An aspartate on a helix of the acyl carrier protein from Myxococcus xanthus lies at the heart of the site examined here, between hydrophobic side chains and further acidic ones. The binder is a 115-residue nanobody. The structures and effects on binding described below come from prediction, so they are presumably fair estimates, but none is a measurement.

Target sequence: MCDIVKLIVKDHSGADFESITPEARLIEDLGMDYLDHIEFVMDLEDTFVIEIPDEEAEKIITVGDACDYVIKNLPD

Starting nanobody: QVQLVESGGALVQPGGSLRLSCAASGFTVSRAVARWYRQAPGKEREWVAGMAGRRGSTSYEDSVKGRFTISRDDARNTVYLQMNSLKPEDTAVYYCNVFRRREYWGQGTQVTVSS

Computed backbone of the complex, before any changes:
């Protein structure tokens, strides 16, 4: 699952794939702006078919945060 | 039913080129995450290349960068792997993988690079 998340991060940030580590911050380290982050979250919802409420989306700061959320919230 | 059918695997000489195809039915590849994996005899399956769904950004394992290119044709519902400058080390069964909602695998196509 996290490998898929990293591919989506590259799609919305343009960062080098090797720099997309669990510790990397989406905005501060990988160059997403506010709109990129919104579109990234929407892409996560679409790709995994999950809901990410605004209050949970605000907590997705790093690549690892996104991976953890997706893994925890995958449909059965 | 979802079905992925890989084709294009062959025996080629070192330095040669091949294009692998992964035709999907029952699944739409546009906006899906597409990946290629390979498994050499006696080794674990390893990731080779990936393509994000929405904007189509690509990523590659280091040993294939500059030689392999993942692409897709949404009209034909097909994912491709163009393989150039093939080496004996590229010999493996190549598997297509697509993800949207859940993961689907093809059955694999054999690539053999030998003089």
């Amino acid at each position: 699952m996290c490998d898929i998340v990293k591919l989506i991060v590259k799609d919305h940030s343009g960062a080098d794939f090797e720099s997309i580590t669990p510790e990397a911050r989406l905005i501060e380290d990988l160059g997403m702006d506010y709109l990129d982050h919104i579109e990234f979250v929407m892409d996560l919802e679409d790709t995994f078919v999950i809901e990410i409420p605004d209050e949970e989306a605000e907590k997705i700061i790093t690549v690892g945060d996104a991976c953890d959320y997706v893994i925890k919230n995958l449909p059965d | 039913q979802v079905q992925l059918v890989e084709s294009g695997g062959a025996l080629v000489q070192p330095g040669g080129s091949l294009r692998l195809s992964c035709a999907a039915s029952g699944f739409t590849v546009s906006r899906a995450v597409a990946r290629w994996y390979r498994q050499a005899p006696g080794k674990e399956r390893e990731w080779v290349a990936g393509m994000a769904g929405r904007r189509g950004s690509t990523s590659y394992e280091d040993s294939v960068k500059g030689r392999f290119t993942i692409s897709r044709d949404d009209a034909r519902n097909t994912v491709y792997l163009q393989m150039n400058s093939l080496k004996p080390e590229d010999t493996a069964v190549y598997y297509c993988n697509v993800f949207r909602r859940r993961e689907y695998w093809g059955q694999g196509t054999q690539v053999t690079v030998s003089s």

Numbering runs sequentially along each chain and follows no antibody scheme. In the starting model, the nanobody's CDR2 loop gathers around that aspartate, Asp11. CDR1 covers target Ile4 and Leu7, while CDR3 reaches target Met1, Ile4 and the stretch from Asp46 to Val49. Each trial makes substitutions in the template, the best nanobody so far, and is compared with it.

## Trial 1: A52S + R100Y

Ala52 in CDR2 rests against target Asp11, and Arg100 in CDR3 forms a salt bridge with target Asp46. With serine and tyrosine in their places, computed binding goes down.

Ser52 hydrogen-bonds to Asp11 and touches target Leu7, while Tyr100 hydrogen-bonds to Asp46 and lies against target Thr47. Binder Arg101 takes over the bridge to Asp46, but Arg55 loses its bridge to target Glu39 and Gly56 its backbone bond to Asp11. The new bonds may not repay this disturbance of CDR2.

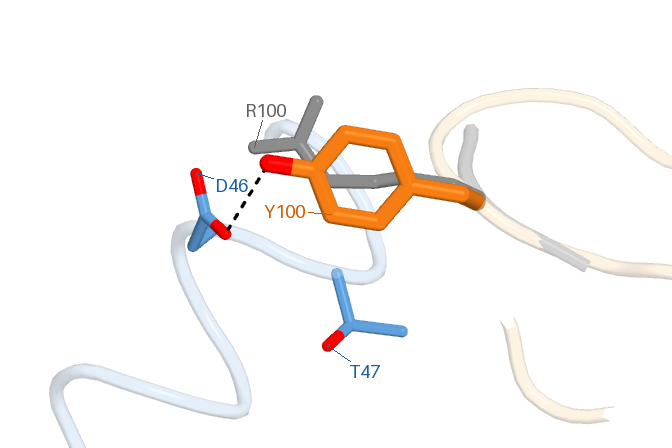
R100Y beside target Asp46 and Thr47, with the old side chain in gray, the new one in orange and target residues in blue. The close-ups each come from a single predicted structure, whose polar contacts are dashed; the discussion ignores those that don't recur across predictions.

## Trial 2: G53P + R54T + R100Y

In CDR2, Gly53 has no stable contact and Arg54 leans on target Asp43; Arg100 pairs with target Asp46. The modelled interaction gets much weaker.

Pro53 meets target Ile8 and Thr54 hydrogen-bonds to Asp43. Tyr100 lies along target Asp46, Thr47 and Val49 without a salt bridge, and framework Trp47 leaves target Phe17. Tyr100 is common to both losses so far, which makes it a suspect, though it is not tested alone.

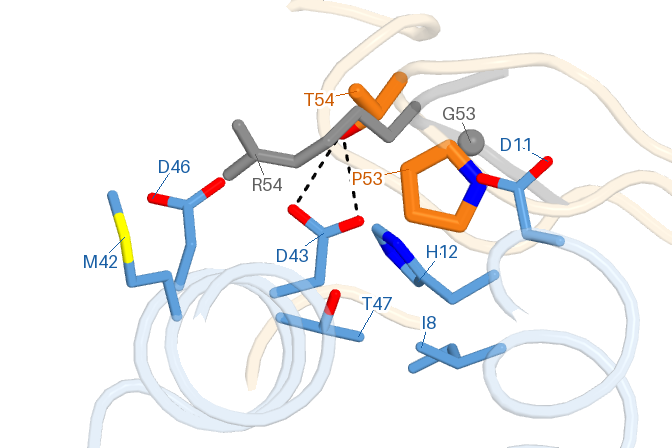
R54T and G53P, with target Ile8, Asp11, His12 and Asp43 among the residues drawn.

## Trial 3: G50H + S57R + F99N

In CDR2, Gly50 grazes target Leu7, and Ser57 touches target Lys10 while hydrogen-bonding to Asp11. Phe99 in CDR3 sits among target Met1, Ile4, Thr47 and Phe48. This variant is expected to be a far weaker binder.

The model finds no reliable placement for it. Asparagine is a poor chemical match for a largely hydrophobic patch, and histidine may not fit where glycine was, but the three effects cannot be separated.

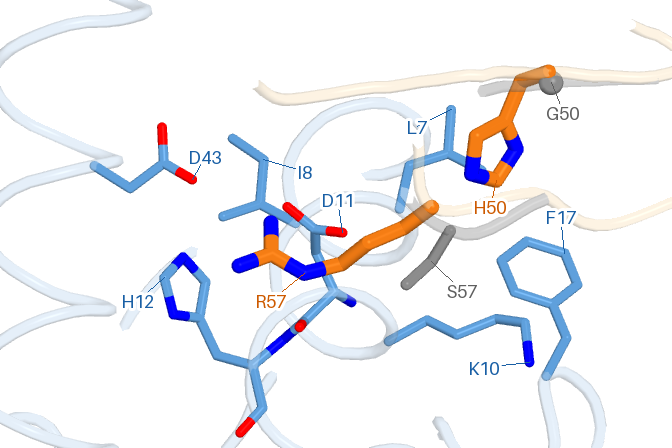
S57R and G50H laid onto the earlier design's pose, near target Leu7, Lys10, Asp11 and Phe17.

## Trial 4: A52F + R100N

Ala52 lies against target Asp11, and Arg100 supplies the charge opposite target Asp46. Computed binding drops sharply when they become phenylalanine and asparagine.

How this variant would dock is uncertain. A phenyl ring plausibly crowds the Asp11 helix, and neutral asparagine cannot form the salt bridge.

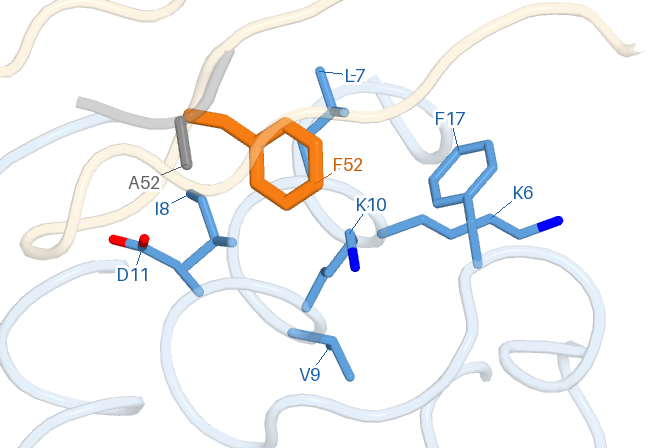
A52F overlaid on the earlier design's pose, beside target Leu7, Ile8, Lys10 and Asp11.

## Trial 5: R35L + G56M

Arg35 in CDR1 covers target Ile4 and Leu7, and Gly56 in CDR2 bonds to target Asp11 through its backbone. The result is a much weaker modelled interaction.

Leu35 keeps only the Leu7 contact, and Met56 hardly reaches Asp11. Binder Ser57 also loses its backbone bond to Asp11 and Arg54 leaves target Asp43, although framework Tyr37 gains a hydrogen bond to target Asp3. Glycine may permit a turn at position 56 that other residues distort.

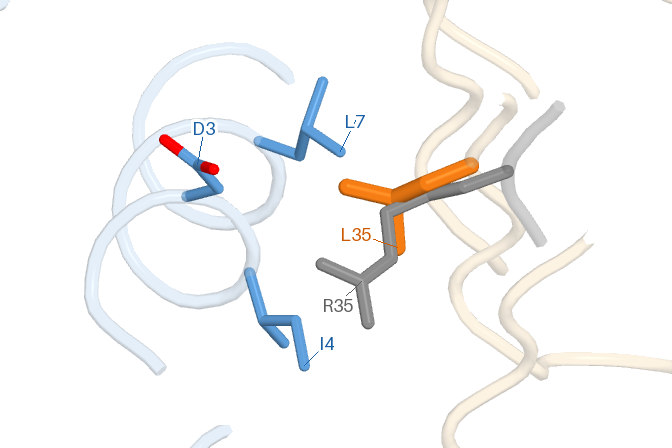
R35L next to target Asp3, Ile4 and Leu7.

## Trial 6: A52G + R54T + R55H

All three positions lie in CDR2. Ala52 touches target Asp11, Arg54 touches target Asp43, and Arg55 combines a backbone bond to Asp11 with a salt bridge to target Glu39. The variant is expected to be a stronger binder and becomes the template.

Gly52 only brushes target Leu7 and Asp11. Thr54 adds a backbone bond to Asp11, touches target His12 and hydrogen-bonds to Asp43. His55 keeps its hold on Asp11 without the salt bridge, and Val33 in CDR1 reaches target Ile8. Smaller residues probably let the loop settle more closely around Asp11, although the credit belongs to the set.

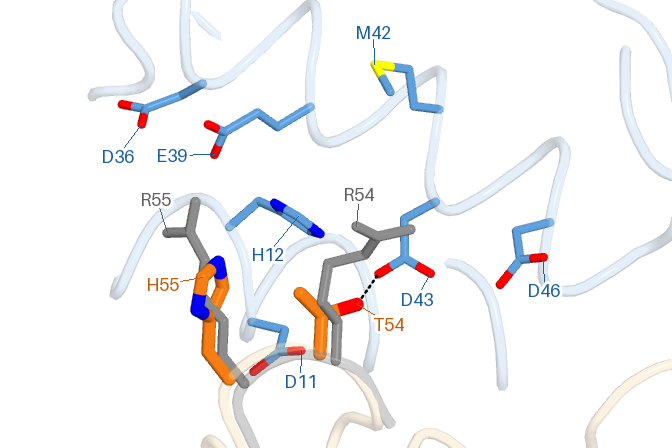
R54T and R55H, with target Asp11, His12, Glu39 and Asp43 among the residues shown.

## Trial 7: G50S + H55S

Gly50 sits just within reach of target Leu7, while His55 lies against target Asp11 and bonds to it through the backbone. With serine at both positions, computed binding falls steeply.

Ser50 contacts Leu7 and Ser55 hydrogen-bonds to Asp11, but the backbone bonds from binder positions 54, 55 and 56 to Asp11 disappear. A new salt bridge from binder Arg35 to target Asp3 apparently cannot compensate. A side chain at 50 may displace the loop, or histidine may be needed to support it.

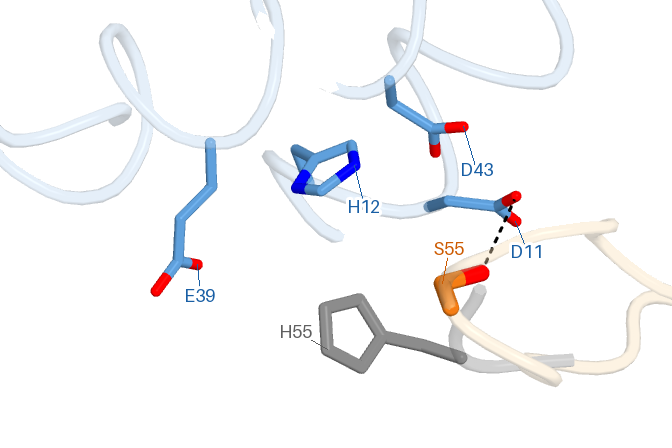
H55S near target Asp11, His12, Glu39 and Asp43.

## Trial 8: G56P + S57T

Gly56 and Ser57 both hydrogen-bond to target Asp11, and Ser57 also touches target Lys10. The modelled interaction becomes far weaker.

Thr57 retains the hydrogen bonding, but Pro56 has no amide hydrogen to donate, and the backbones of binder Thr54 and His55 also let go of Asp11. Bonds gained to target Asp3 and Lys10 do not rescue the design. As in trial 5, replacing Gly56 seems to disrupt its neighbours too.

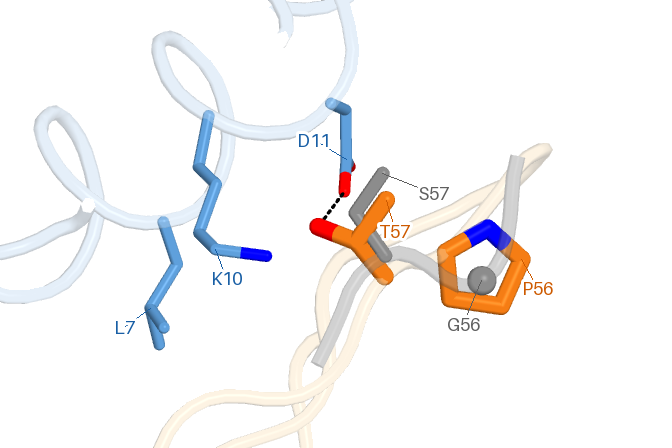
S57T and G56P beside target Leu7, Lys10 and Asp11.

## Trial 9: G52R + S59A + R101E

In CDR2, Gly52 skims target Leu7 and Asp11, and Ser59 meets target Phe17. Arg101 in CDR3 touches target Val49 and makes a backbone-to-backbone bond with target Thr47. A much weaker binder is expected.

Arg52 looks productive, bridging to target Asp11 and Asp43, and Ala59 still meets Phe17. However, binder Thr54 loses its backbone bond to Asp11, and Glu101 loses the Thr47 bond while bringing negative charge near target Asp46. Serine, phenylalanine and arginine at 52 all appear in losing variants, suggesting that there is little room there.

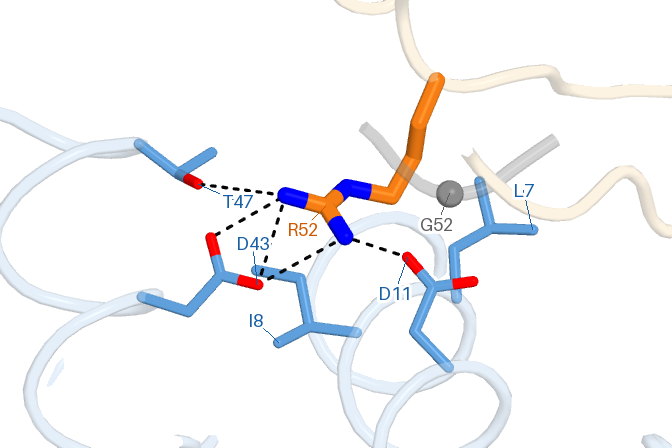
G52R among target Leu7, Ile8, Asp11, Asp43 and Thr47.

## Trial 10: T58D + S59T

Thr58 in CDR2 makes only glancing contact with target Lys10, and Ser59 rests on target Phe17. Here computed binding goes down.

Asp58 forms no salt bridge with Lys10, and Thr59 still touches Phe17. The essentially unchanged contacts do not explain the loss.

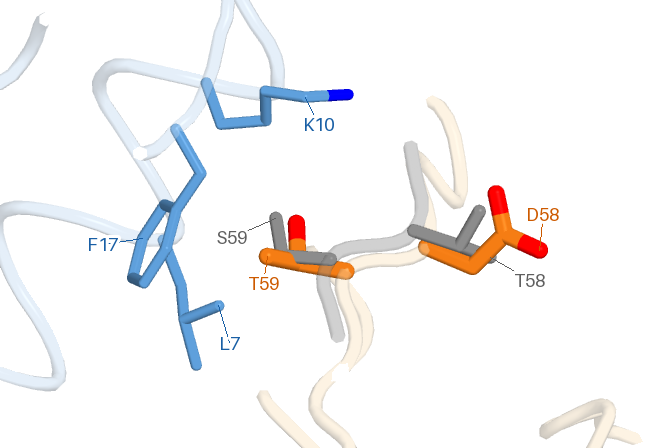
S59T and T58D near target Leu7, Lys10 and Phe17.

## Trial 11: F99L + R101N

Phe99 contacts target Met1, Ile4, Thr47 and Phe48, while Arg101 holds the backbone of Thr47 and touches target Val49. The pair of substitutions weakens the modelled interaction considerably.

Asn101 preserves the arginine's contacts, whereas Leu99 no longer reaches Met1. Leucine may fill this patch less completely than an aromatic ring, though a cost from removing the positive charge at 101 is also possible.

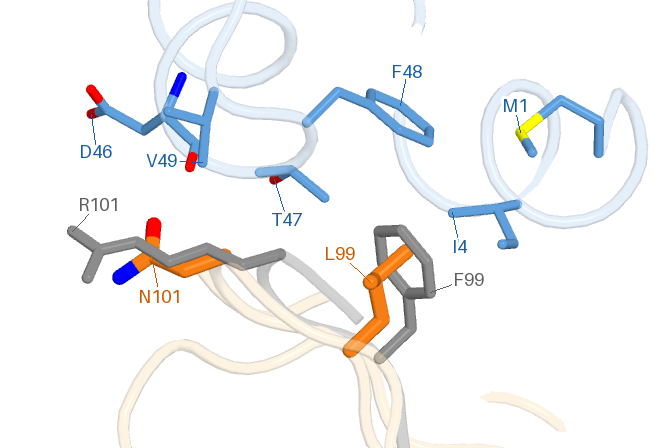
F99L and R101N with target Met1, Ile4 and Asp46 to Val49.

## Trial 12: T54A + R101Q

Thr54 bonds to target Asp11 through its backbone, touches His12 and hydrogen-bonds to Asp43. Arg101 lies at target Thr47 and Val49. The variant is expected to be a weaker binder.

Gln101 keeps both of those contacts, but Ala54 retains only the bond to Asp11. The missing threonine contacts are the likeliest cause, with the lost arginine charge perhaps contributing.

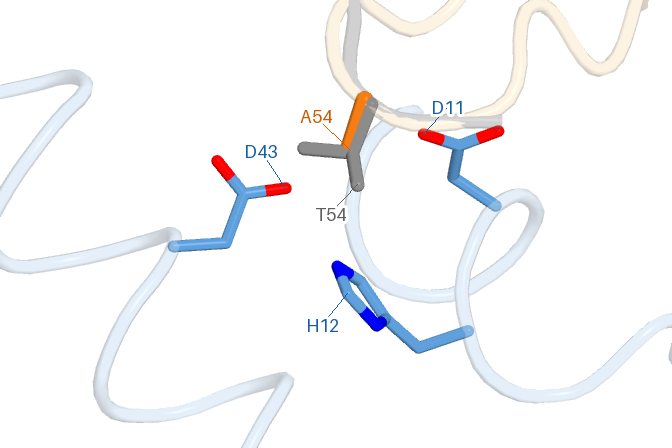
T54A beside target Asp11, His12 and Asp43.

## Trial 13: T54L + S59N

Thr54 engages target Asp11, His12 and Asp43, and Ser59 lies against target Phe17. Computed binding goes down by a wide margin.

No dependable pose emerges. Leucine is bulkier than threonine and offers Asp43 no hydroxyl, so it may suit this polar spot poorly; Asn59 could also be responsible.

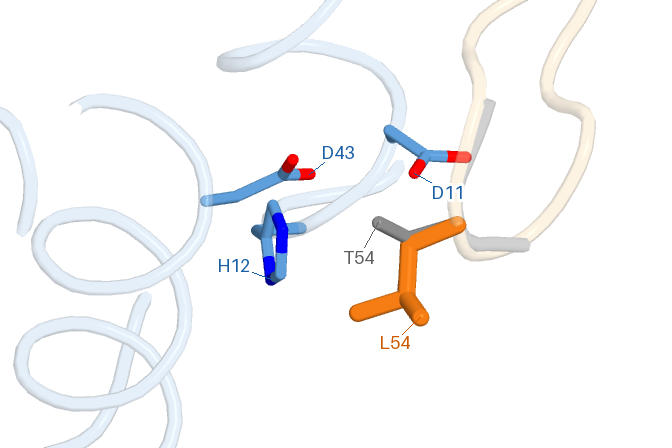
T54L near target Asp11, His12 and Asp43.

## Trial 14: A34S + G53P

Ala34 in CDR1 has no lasting contact with the target, and Gly53 only grazes target Asp11. The modelled interaction gets stronger, and both substitutions enter the template.

Pro53 settles against target Ile8 as binder Val33 leaves it, while Ser34 stays out of contact. Proline may stiffen CDR2 while adding hydrophobic surface, though an indirect effect of Ser34 is not excluded. Pro53 and Thr54 also occur in trial 2, so that loss probably involves their context, which there includes Ala52, Arg55 and Tyr100.

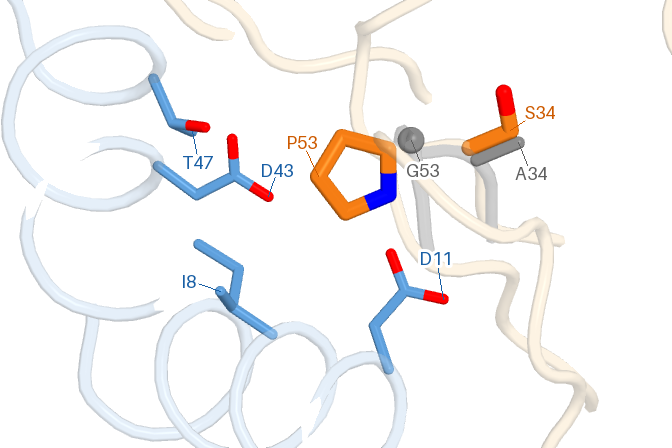
G53P and A34S, shown with target Ile8, Asp11, Asp43 and Thr47.

## Trial 15: S57E + R101F

Ser57 touches target Lys10 and hydrogen-bonds to Asp11, while Arg101 contacts target Thr47 and Val49. With glutamate and phenylalanine, the nanobody is expected to be a far weaker binder.

The model cannot place it with confidence. Glu57 would put a carboxylate beside Asp11, where repulsion is likely, and Phe101 has no polar side-chain group to offer nearby Asp46.

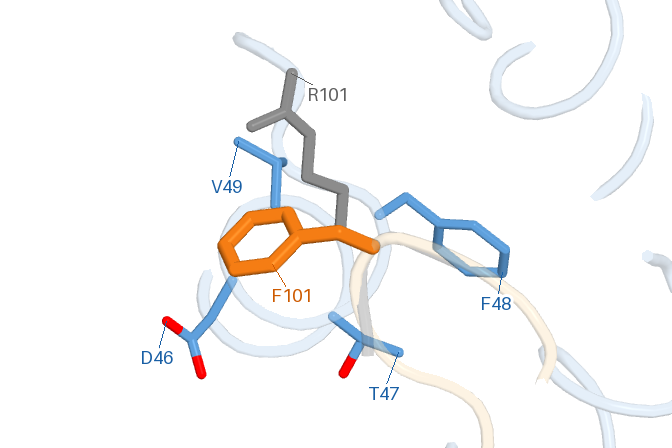
R101F superimposed on the earlier design's pose, beside target Asp46, Thr47, Phe48 and Val49.

## Trial 16: S57R + R101H

The same positions change again: Ser57, at target Lys10 and Asp11, and Arg101, at target Thr47 and Val49. Computed binding goes up, and this variant becomes the template.

Arg57 keeps the Lys10 contact and its backbone bond to Asp11, bonds to the backbone of Asp11 as well, and extends to target Gly14. His101 preserves the Thr47 and Val49 contacts and adds a hydrogen bond to the backbone of target Asp46. Binder Val33 returns to target Ile8. Either new side chain could account for the gain, and Arg57's presence here suggests that the loss in trial 3 owes more to His50, Asn99 or the earlier CDR2 loop.

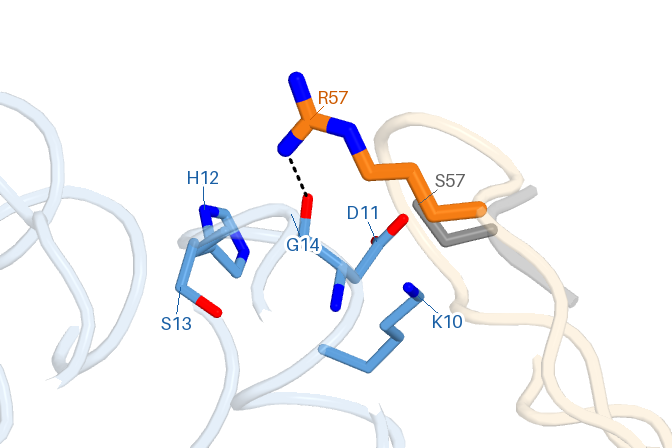
S57R alongside target Lys10, Asp11, His12, Ser13 and Gly14.

## The resulting design

The best design comes from trial 16 and carries A34S + A52G + G53P + R54T + R55H + S57R + R101H. It is expected to be a far stronger binder than the starting nanobody, and its interface is modelled with confidence.

Final nanobody: QVQLVESGGALVQPGGSLRLSCAASGFTVSRAVSRWYRQAPGKEREWVAGMGPTHGRTSYEDSVKGRFTISRDDARNTVYLQMNSLKPEDTAVYYCNVFRHREYWGQGTQVTVSS

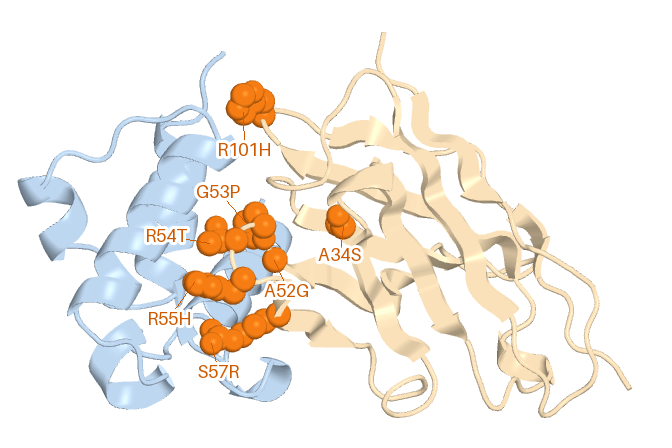
The whole final complex, with the target in pale blue, the binder in pale orange and side chains that differ from the start as orange spheres.

## What the target wants from a binder

Most substitutions are tested in groups, so preferences at single positions are inferences. Above all, the predictions favor a CDR2 loop whose backbone, from position 54 to 57, hydrogen-bonds to target Asp11. Glycine at 50, 52 and 56 appears to give it room, with Pro53 against target Ile8. The favored side chains along the loop are polar: a small hydroxyl-bearing one at 54 for target Asp43, histidine at 55 for target His12 and Glu39, and arginine at 57 reaching toward target Gly14.

Around this centre, the predictions favor an aromatic ring at 99 for target Met1, Ile4, Thr47 and Phe48, a positive charge at 100 for target Asp46, and histidine at 101 to bond to that residue's backbone. Binder Val33 and Arg35 cover target Ile4 and Leu7, with Arg35 also pairing with target Asp3, while binder Trp47 and Ser59 meet target Phe17.

The predictions disfavor added bulk at the three glycines, a smaller residue at 99, a neutral one at 100, and acidic side chains at 57, 58 or 101. New salt bridges are a poor guide on this acidic surface, since the variants that gain them while loosening the backbone's hold on Asp11 are all expected to bind more weakly.